# An antibody Fv against a Bacillota (2Fe-2S) ferredoxin domain-containing protein

Target sequence: MLVIKVCVGSSCHLRGAYGVINKIKDLLAKKELEGKVKLEACFCQNNCHEAVNITVGDEVVSGVTPDNVVQRLAVYLQEIE

Starting Fv: VH: EVQLQQSGAELVKAGASVKLSCPASGLSSTYLYIHWVKQRPEQGLEWIGRIFAQFGTKKFDPKFQGKATITADTSSNTAYLQLSSLTSEDTAVYYCARINNLAFAYWGQGTTLTVSS VL: DIQMTQSSSSFSVSLGDRVTITCKATEDVKNLLAWYQQKPGSAPRLLISGASTLQTGVPSRFSGSGSGKDYTLSITSLQTEDVATYYCQQLGLQPYTFGGGTKLEIK

Predicted structure:
Amino acid sequence: MLVIKVCVGSSCHLRGAYGVINKIKDLLAKKELEGKVKLEACFCQNNCHEAVNITVGDEVVSGVTPDNVVQRLAVYLQEIE
Amino acid sequence: EVQLQQSGAELVKAGASVKLSCPASGLSSTYLYIHWVKQRPEQGLEWIGRIFAQFGTKKFDPKFQGKATITADTSSNTAYLQLSSLTSEDTAVYYCARINNLAFAYWGQGTTLTVSS
Amino acid sequence: DIQMTQSSSSFSVSLGDRVTITCKATEDVKNLLAWYQQKPGSAPRLLISGASTLQTGVPSRFSGSGSGKDYTLSITSLQTEDVATYYCQQLGLQPYTFGGGTKLEIK
Repeated sequence: MLVIKVCVGSSCHLRGAYGVINKIKDLLAKKELEGKVKLEACFCQNNCHEAVNITVGDEVVSGVTPDNVVQRLAVYLQEIE
Repeated sequence: EVQLQQSGAELVKAGASVKLSCPASGLSSTYLYIHWVKQRPEQGLEWIGRIFAQFGTKKFDPKFQGKATITADTSSNTAYLQLSSLTSEDTAVYYCARINNLAFAYWGQGTTLTVSS
Repeated sequence: DIQMTQSSSSFSVSLGDRVTITCKATEDVKNLLAWYQQKPGSAPRLLISGASTLQTGVPSRFSGSGSGKDYTLSITSLQTEDVATYYCQQLGLQPYTFGGGTKLEIK
């Protein structure tokens, strides 16, 4: 299982973490990857400055927003297709 | 700090095969995903293919189908590129690379392969 | 497959110049576009990811822009250490193809 974590702490909540989560859920369903990729929420103490913090396989992906998450994840999801 | 320390230069006769290695160190996770890139002398960069070891998934540029084989060993965090039926067109530097932040953020130093007639 | 074309194979430039290198894709790559710098004997170095995101440790005189099929790398106030070959790469769809490269030379 490849694990994607989305920070839902107060700063990330204000930057649209739930919108990011919903976009990821829709993307995983559309690509039929729910058996290979697990989406988790975390309460990280990281400072979320301008965008949502996510990790893909324990690697940080910065600058994530609901508007760009699909494109940013496509690079990683193509690694397992 | 991620490091990709590629194997040393190879001199191999035409018609033979060679297997190049890309041990990875400093990975923060157990996931091993590696890309291979070819650069002929005085020429540009060509994407060969990639592997994600834990899923066993691979993809190649059609130009390298039948020429290149990519494998990995998760116990040693090493990816491999095997080239078969070598010709002078295979003389190049071969890089391994790893995606971070939507691009190839980590590159090996390259392995120079020379194919002699 | 998506093909990437860089507008020139080489530029002759002067120190302090503004330099613009363009890269055109045959299909929309949705801003999944990287720029690399390569000096002789070395591996490529990532400068820009996601069309416009400057990588840590890269001087602020480098910038990237563009969308769709058309992307640009800009260098303001060119320095001697910027003499290199520059490549674009699309990461919208595998195979992740590179542009042919643009070599900068000081005149």

The site on this ferredoxin domain-containing protein centred on its C-terminal helical stretch and tail, from Gln71 to Glu81. Alongside lay the target's acidic Asp58 and Glu59, and a patch formed by Met1, Leu2 and Lys36. The starting heavy chain reached all these regions, while the light chain met only the helical stretch.

All structures and outcomes here came from computational prediction, and none was measured experimentally. Residues are numbered sequentially along each chain, rather than by an antibody scheme. Each design was made from the best one so far, called the reference, and compared with it.

## Design 1

With serine in place of heavy-chain Asn101 and glutamate in place of light-chain Gln94, predicted binding was greatly reduced. The asparagine had made a backbone hydrogen bond to target Tyr76, and the glutamine had bonded to target Gln78 and Glu79. The new complex could not be modelled reliably. Repulsion between the added glutamate and target Glu79 was one possible cause.

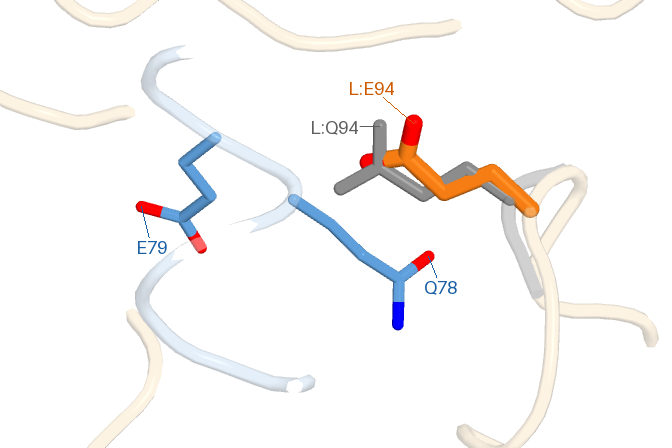
Glutamate (new, orange) in place of light-chain Gln94 (old, gray), with target Gln78 and Glu79 (blue). Dashes in these pictures mark polar contacts in a single prediction; some don't hold up in repeat predictions, and the text doesn't count them.

## Design 2

Proline in place of heavy-chain Ser29 and aspartate in place of heavy-chain Asn101 came out ahead in the prediction. The aspartate kept the backbone bond to target Tyr76 and added a salt bridge with target Arg72, whereas the proline gave up serine's contact with target Asp58. Several hydrogen bonds changed elsewhere, but the new charge pair seemed the likeliest benefit. Both swaps were carried forward.

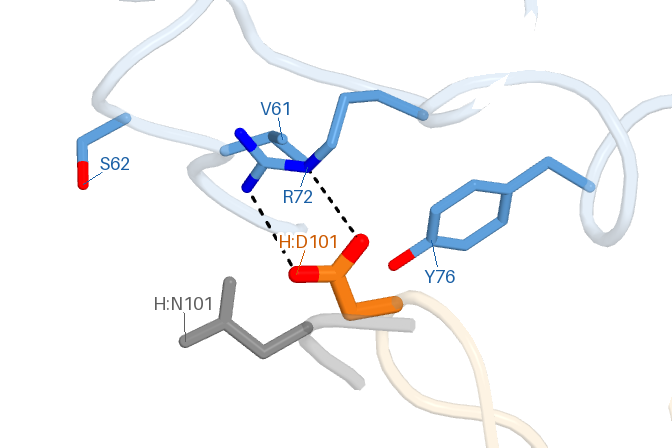
Aspartate in place of heavy-chain Asn101, with target Arg72 and Tyr76.

## Design 3

Given tryptophan in place of heavy-chain Phe52 and tyrosine in place of heavy-chain Phe55, the Fv was less likely to bind, by the model. The tryptophan kept target Glu79 and Ile80 and also reached Leu2. The tyrosine, however, retained only target Met1, losing Leu2, Lys36 and Ile80. The enlarged rings may have competed for space, and neither was kept.

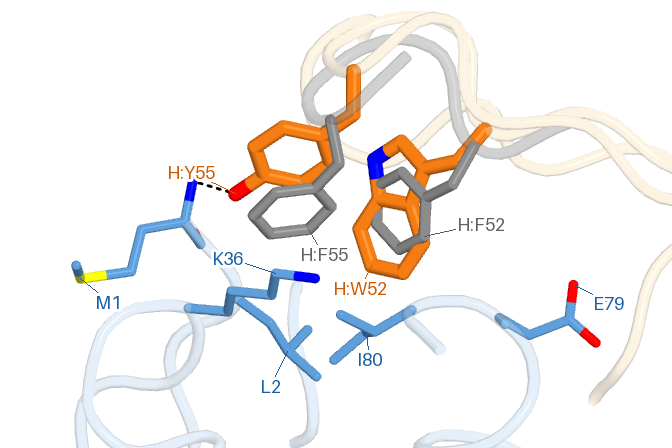
Tryptophan and tyrosine in place of heavy-chain Phe52 and Phe55, with target Met1, Leu2, Lys36, Glu79 and Ile80.

## Design 4

Lysine in place of heavy-chain Ile99, with serine in place of light-chain Gln94, was computed to be strongly unfavorable. The isoleucine had rested against target Val75 and Tyr76, and the glutamine had hydrogen-bonded to target Gln78. No dependable arrangement emerged for the variant. Burying a charge against that nonpolar surface was plausibly costly.

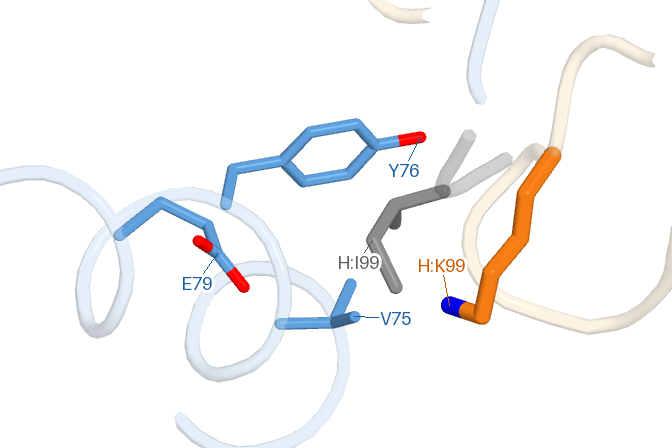
Lysine in place of heavy-chain Ile99, with target Val75, Tyr76 and Glu79.

## Design 5

Serine in place of heavy-chain Arg50 and histidine in place of light-chain Gly92 reduced predicted binding. The arginine had lain against target Glu79 and bonded to the backbone of Gln78, Glu79 and Glu81; the short serine made no lasting contact. The histidine preserved glycine's backbone bond to target Gln78, so losing the arginine seemed the more likely cause.

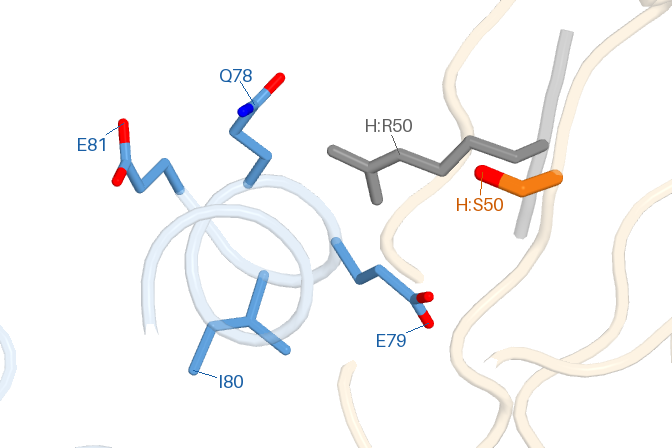
Serine in place of heavy-chain Arg50, with target Gln78 through Glu81.

## Design 6

A design with valine in place of heavy-chain Tyr31 and threonine in place of heavy-chain Arg50 came out far behind in the prediction. The tyrosine had covered target Leu2, Gly57 and Asp58, while the arginine had held the target's C-terminal backbone. The smaller replacements probably could not span those distances, although the complex was too uncertain to show it.

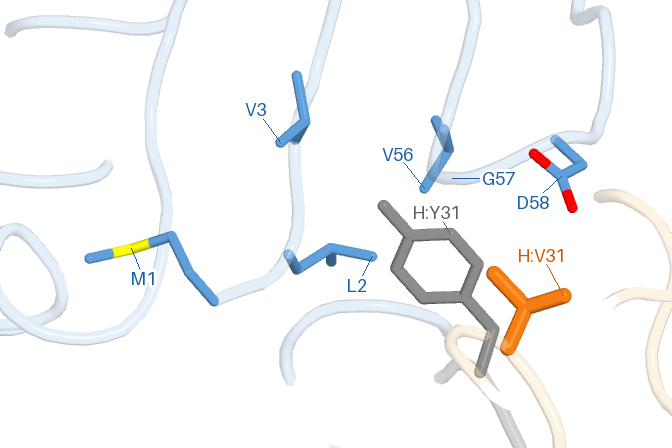
Valine in place of heavy-chain Tyr31, with target Leu2, Gly57 and Asp58.

## Design 7

With isoleucine in place of heavy-chain Asp101 and tyrosine in place of light-chain Leu32, the model found binding much less likely. The aspartate had paired with target Arg72, and the leucine had touched target Gln71. The variant could not be placed with confidence. Isoleucine's inability to form a salt bridge offered one explanation.

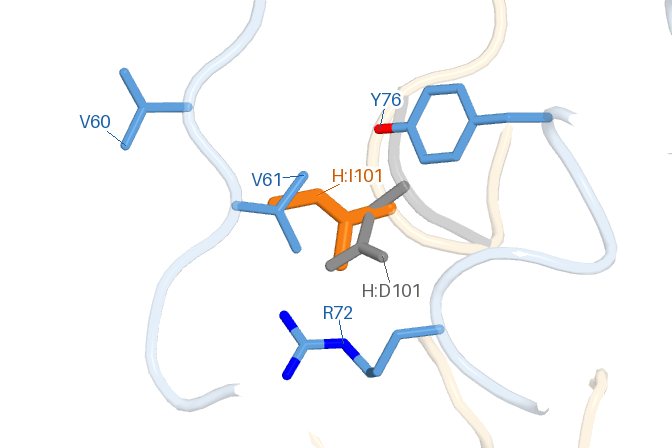
Isoleucine in place of heavy-chain Asp101, with target Arg72 and Tyr76.

## Design 8

Phenylalanine in place of heavy-chain Tyr31 and alanine in place of heavy-chain Leu102 sharply reduced predicted binding. The ring still covered target Leu2, Gly57 and Asp58. Where leucine had pressed against target Arg72 and Val75, however, alanine only grazed Val75. Lost packing on the helix was a plausible cause, though the missing tyrosine hydroxyl could also have mattered.

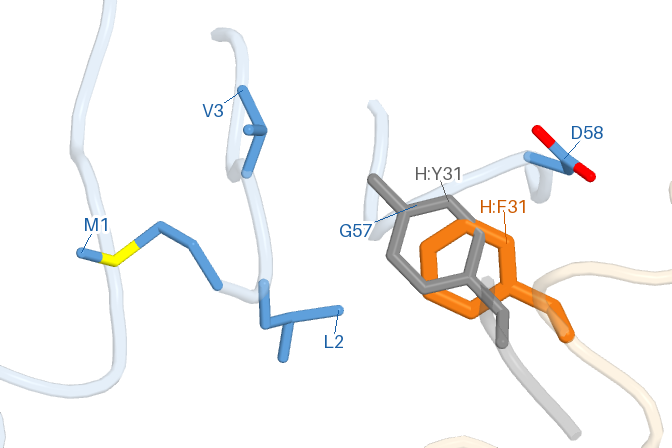
Phenylalanine in place of heavy-chain Tyr31, with target Leu2, Gly57 and Asp58.

## Design 9

Phenylalanine in place of both heavy-chain Tyr31 and light-chain Tyr96 was computed to be highly unfavorable. Both rings kept their packing, the first adding target Val56 and the second target Val75. The light-chain ring, lacking its hydroxyl, lost the hydrogen bond to target Gln78. Extra nonpolar contact apparently did not make up for the missing polar groups.

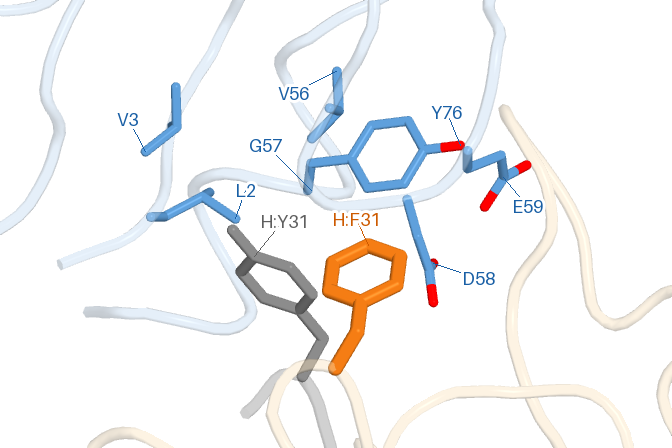
Phenylalanine in place of heavy-chain Tyr31, with target Leu2, Val56, Gly57 and Asp58.

## Design 10

Valine in place of heavy-chain Ile99 and histidine in place of heavy-chain Asn100 improved predicted binding. The valine stayed against target Val75 but let go of Tyr76. The asparagine had only brushed target Glu59 and Tyr76, whereas histidine formed a hydrogen bond to Glu59. Its longer reach toward the carboxylate may have accounted for the gain. This design became the reference.

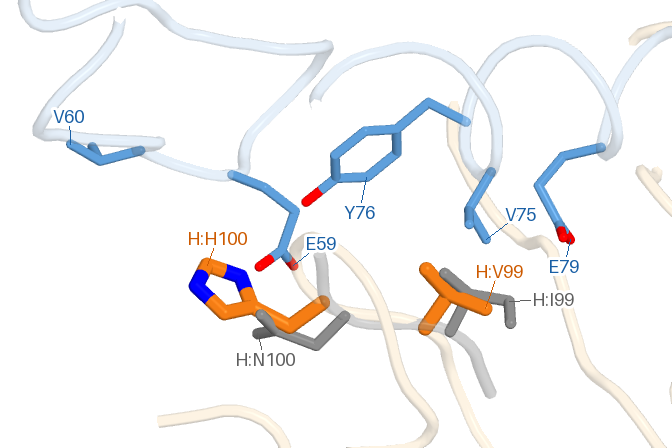
Valine and histidine in place of heavy-chain Ile99 and Asn100, with target Glu59, Val75 and Tyr76.

## Design 11

With arginine in place of heavy-chain Tyr33 and serine in place of heavy-chain Thr57, the Fv was more likely to bind, by the model. The arginine preserved tyrosine's packing against target Tyr76 and Glu79 and added salt bridges to Glu59 and Glu79, as suited a long cation between acids. Where threonine had made only glancing contacts, serine bonded to the backbone of target Glu79 and Glu81 and lay against Ile80. Either swap could have helped, and both entered the reference.

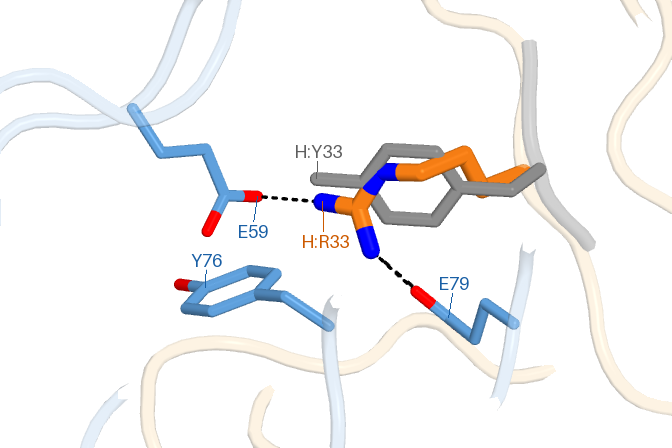
Arginine in place of heavy-chain Tyr33, with target Glu59, Tyr76 and Glu79.

## Design 12

Tyrosine in place of heavy-chain Phe55 and asparagine in place of heavy-chain Asp101 came out behind in the prediction. The tyrosine kept the ring's contacts and added hydrogen bonds to the backbone of target Leu2 and Lys36. The asparagine lost both the salt bridge to target Arg72 and the backbone bond to Tyr76, again suggesting that the negative charge mattered.

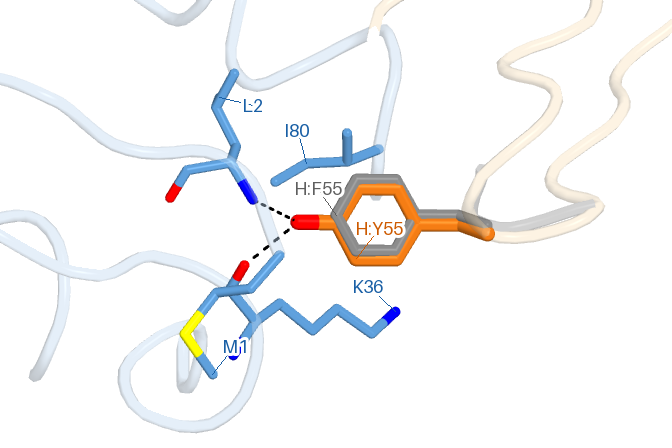
Tyrosine in place of heavy-chain Phe55, with target Met1, Leu2, Lys36 and Ile80.

## Design 13

Arginine in place of heavy-chain Tyr106 and isoleucine in place of light-chain Leu32 left predicted binding essentially unchanged. The tyrosine had scarcely reached target Glu59, and arginine found no stable partner. Isoleucine met target Gln71 as leucine had. An unpaired positive charge seemed to offer little, and the reference stood.

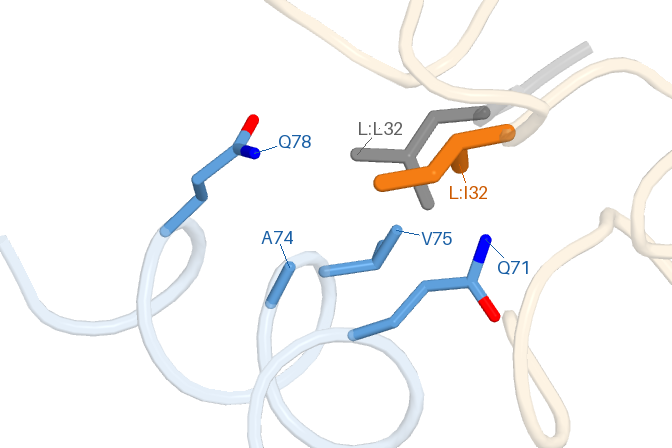
Isoleucine in place of light-chain Leu32, with target Gln71, Ala74 and Val75.

## Design 14

Isoleucine in place of heavy-chain Leu27 and glycine in place of light-chain Tyr96 put the design far behind in the prediction. The isoleucine, like leucine, only skimmed target Asp58. Glycine lost the tyrosine's packing and hydrogen bond at target Gln78. The Fv also shifted, and heavy-chain His35 lost its hold on target Glu79, suggesting that the tyrosine had helped seat the wider interface.

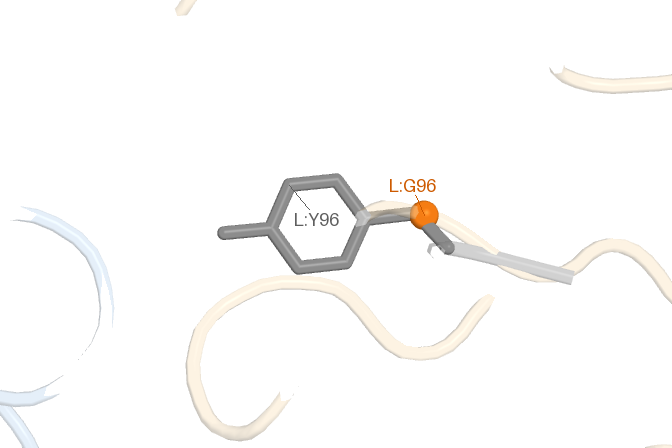
Glycine in place of light-chain Tyr96, with the old binder laid onto the new pose and no target residue near enough to draw.

## Design 15

Phenylalanine in place of heavy-chain Tyr31, with asparagine in place of light-chain Leu32, was computed to be unfavorable. The ring kept its target neighbours, while asparagine retained little of leucine's contact with target Gln71. Packing against target Met1 and Asp58 also thinned elsewhere. The contacts did not settle which swap was responsible.

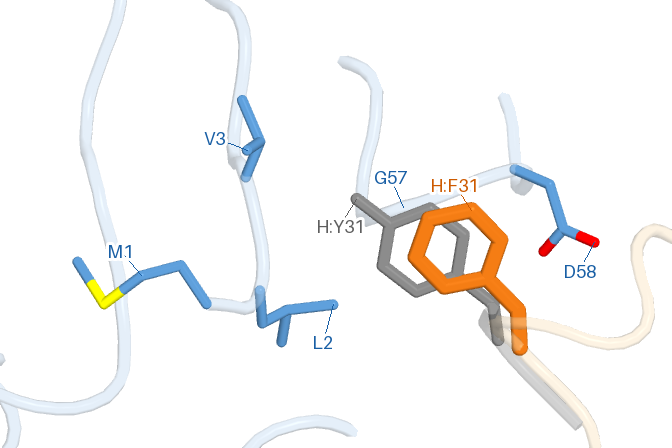
Phenylalanine in place of heavy-chain Tyr31, with target Met1, Leu2, Gly57 and Asp58.

## Design 16

With isoleucine in place of heavy-chain Phe55 and tyrosine in place of light-chain Leu32, the design came out about level in the prediction. The isoleucine kept only target Ile80, but heavy-chain Phe52 picked up target Leu2, and the tyrosine extended from target Gln71 to Ala74. Gains and losses may have cancelled, and neither swap was kept. Tolerance of this tyrosine pointed to the loss of heavy-chain Asp101 as the likelier problem in design 7.

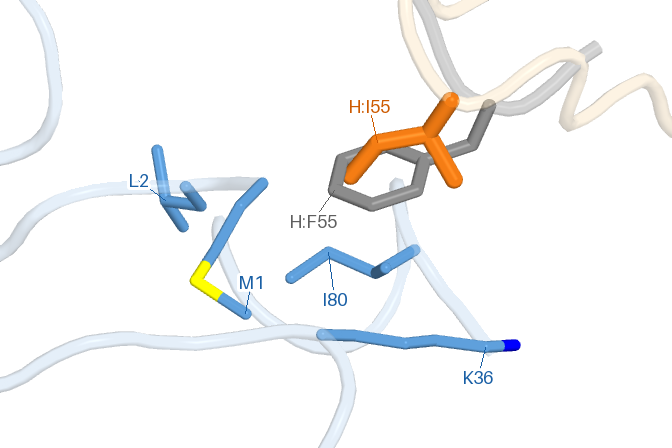
Isoleucine in place of heavy-chain Phe55, with target Met1, Leu2, Lys36 and Ile80.

## Design 17

Histidine in place of heavy-chain Leu27 and phenylalanine in place of heavy-chain Arg50 left the Fv about as likely to bind, by the model. The histidine remained at the fringe of target Asp58. Phenylalanine gave up arginine's hydrogen bonds but still lay against target Glu79. Since designs with serine or threonine here had fallen behind, bulk may have mattered more than charge. The reference was retained.

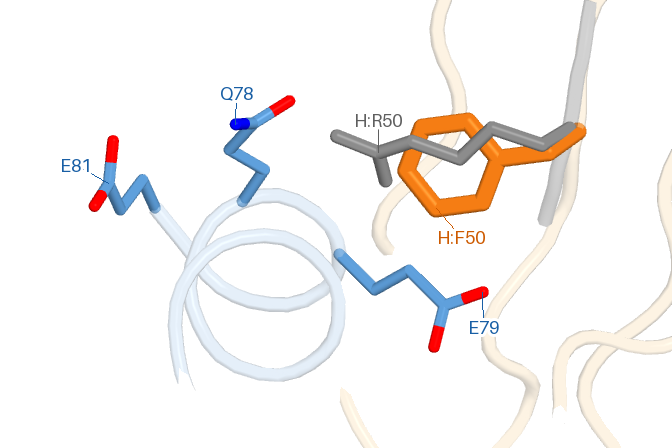
Phenylalanine in place of heavy-chain Arg50, with target Gln78, Glu79 and Glu81.

## Design 18

With alanine in place of heavy-chain Ser28 and valine in place of heavy-chain His35, predicted binding was reduced. Alanine kept the backbone bond to target Asp58 but lost the packing. Valine could not reproduce histidine's hydrogen bond to target Glu79 and hardly reached it. Neighbouring contacts also fell away, suggesting a looser fit around that glutamate.

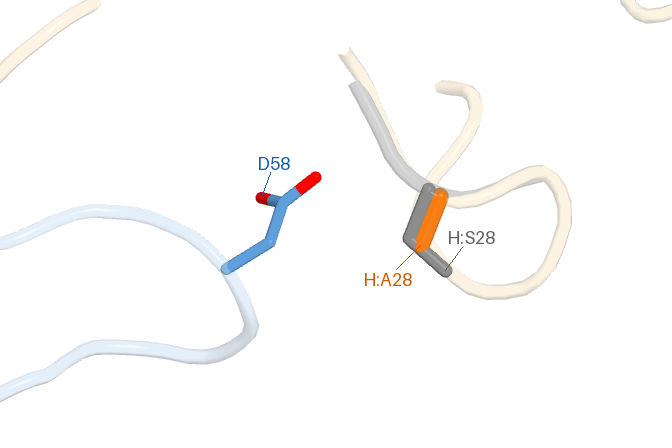
Alanine in place of heavy-chain Ser28, with target Asp58.

## The best design

Design 11 was the best overall and came out far ahead of the start in the prediction, with a confidently modelled interface. It carried heavy-chain Pro29, Arg33, Ser57, Val99, His100 and Asp101, and an unaltered light chain.

Final Fv: VH: EVQLQQSGAELVKAGASVKLSCPASGLSPTYLRIHWVKQRPEQGLEWIGRIFAQFGSKKFDPKFQGKATITADTSSNTAYLQLSSLTSEDTAVYYCARVHDLAFAYWGQGTTLTVSS VL: DIQMTQSSSSFSVSLGDRVTITCKATEDVKNLLAWYQQKPGSAPRLLISGASTLQTGVPSRFSGSGSGKDYTLSITSLQTEDVATYYCQQLGLQPYTFGGGTKLEIK

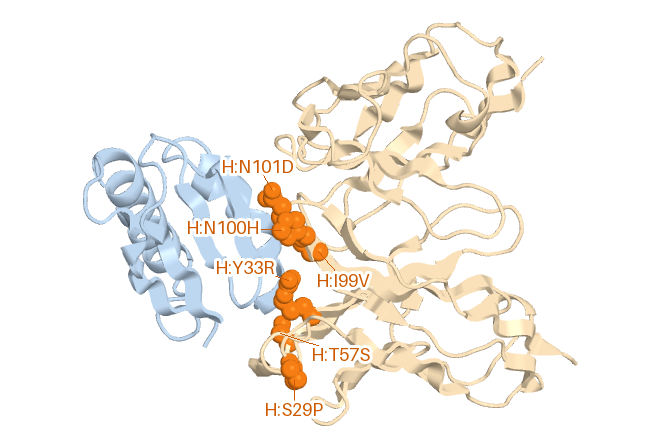
The final complex, with the target pale blue, the binder pale orange and side chains that differ from the start as orange spheres.

## What the predictions favored

Swaps always came in pairs, so individual preferences remained inferences. The predictions chiefly favored charges and hydrogen-bond donors within reach of a specific partner. Heavy-chain Arg33 bridged target Glu59 and Glu79, supported by heavy-chain Arg98 and His100 at the former and heavy-chain His35 at the latter. Target Arg72 called for the opposite charge, supplied by heavy-chain Asp101.

Around these polar contacts, the predictions favored nonpolar side chains against the target helix, as at heavy-chain Val99 and Leu102 and light-chain Leu32. Heavy-chain Phe52 and Phe55 covered target Ile80, and heavy-chain Ser57 bonded to the adjacent backbone. Heavy-chain position 50 appeared to need a large residue, either arginine or phenylalanine. Tyrosine was preferred at light-chain position 96, where it bonded to target Gln78. Every design that replaced heavy-chain Tyr31 or light-chain Gln94 also fell behind, although the contacts did not explain why phenylalanine would not serve for that tyrosine.

The changes to avoid, by the model, were an acid beside target Glu79, a charge against target Val75, loss of the acid facing target Arg72, and small side chains at heavy-chain positions 35, 50 and 102 or light-chain position 96.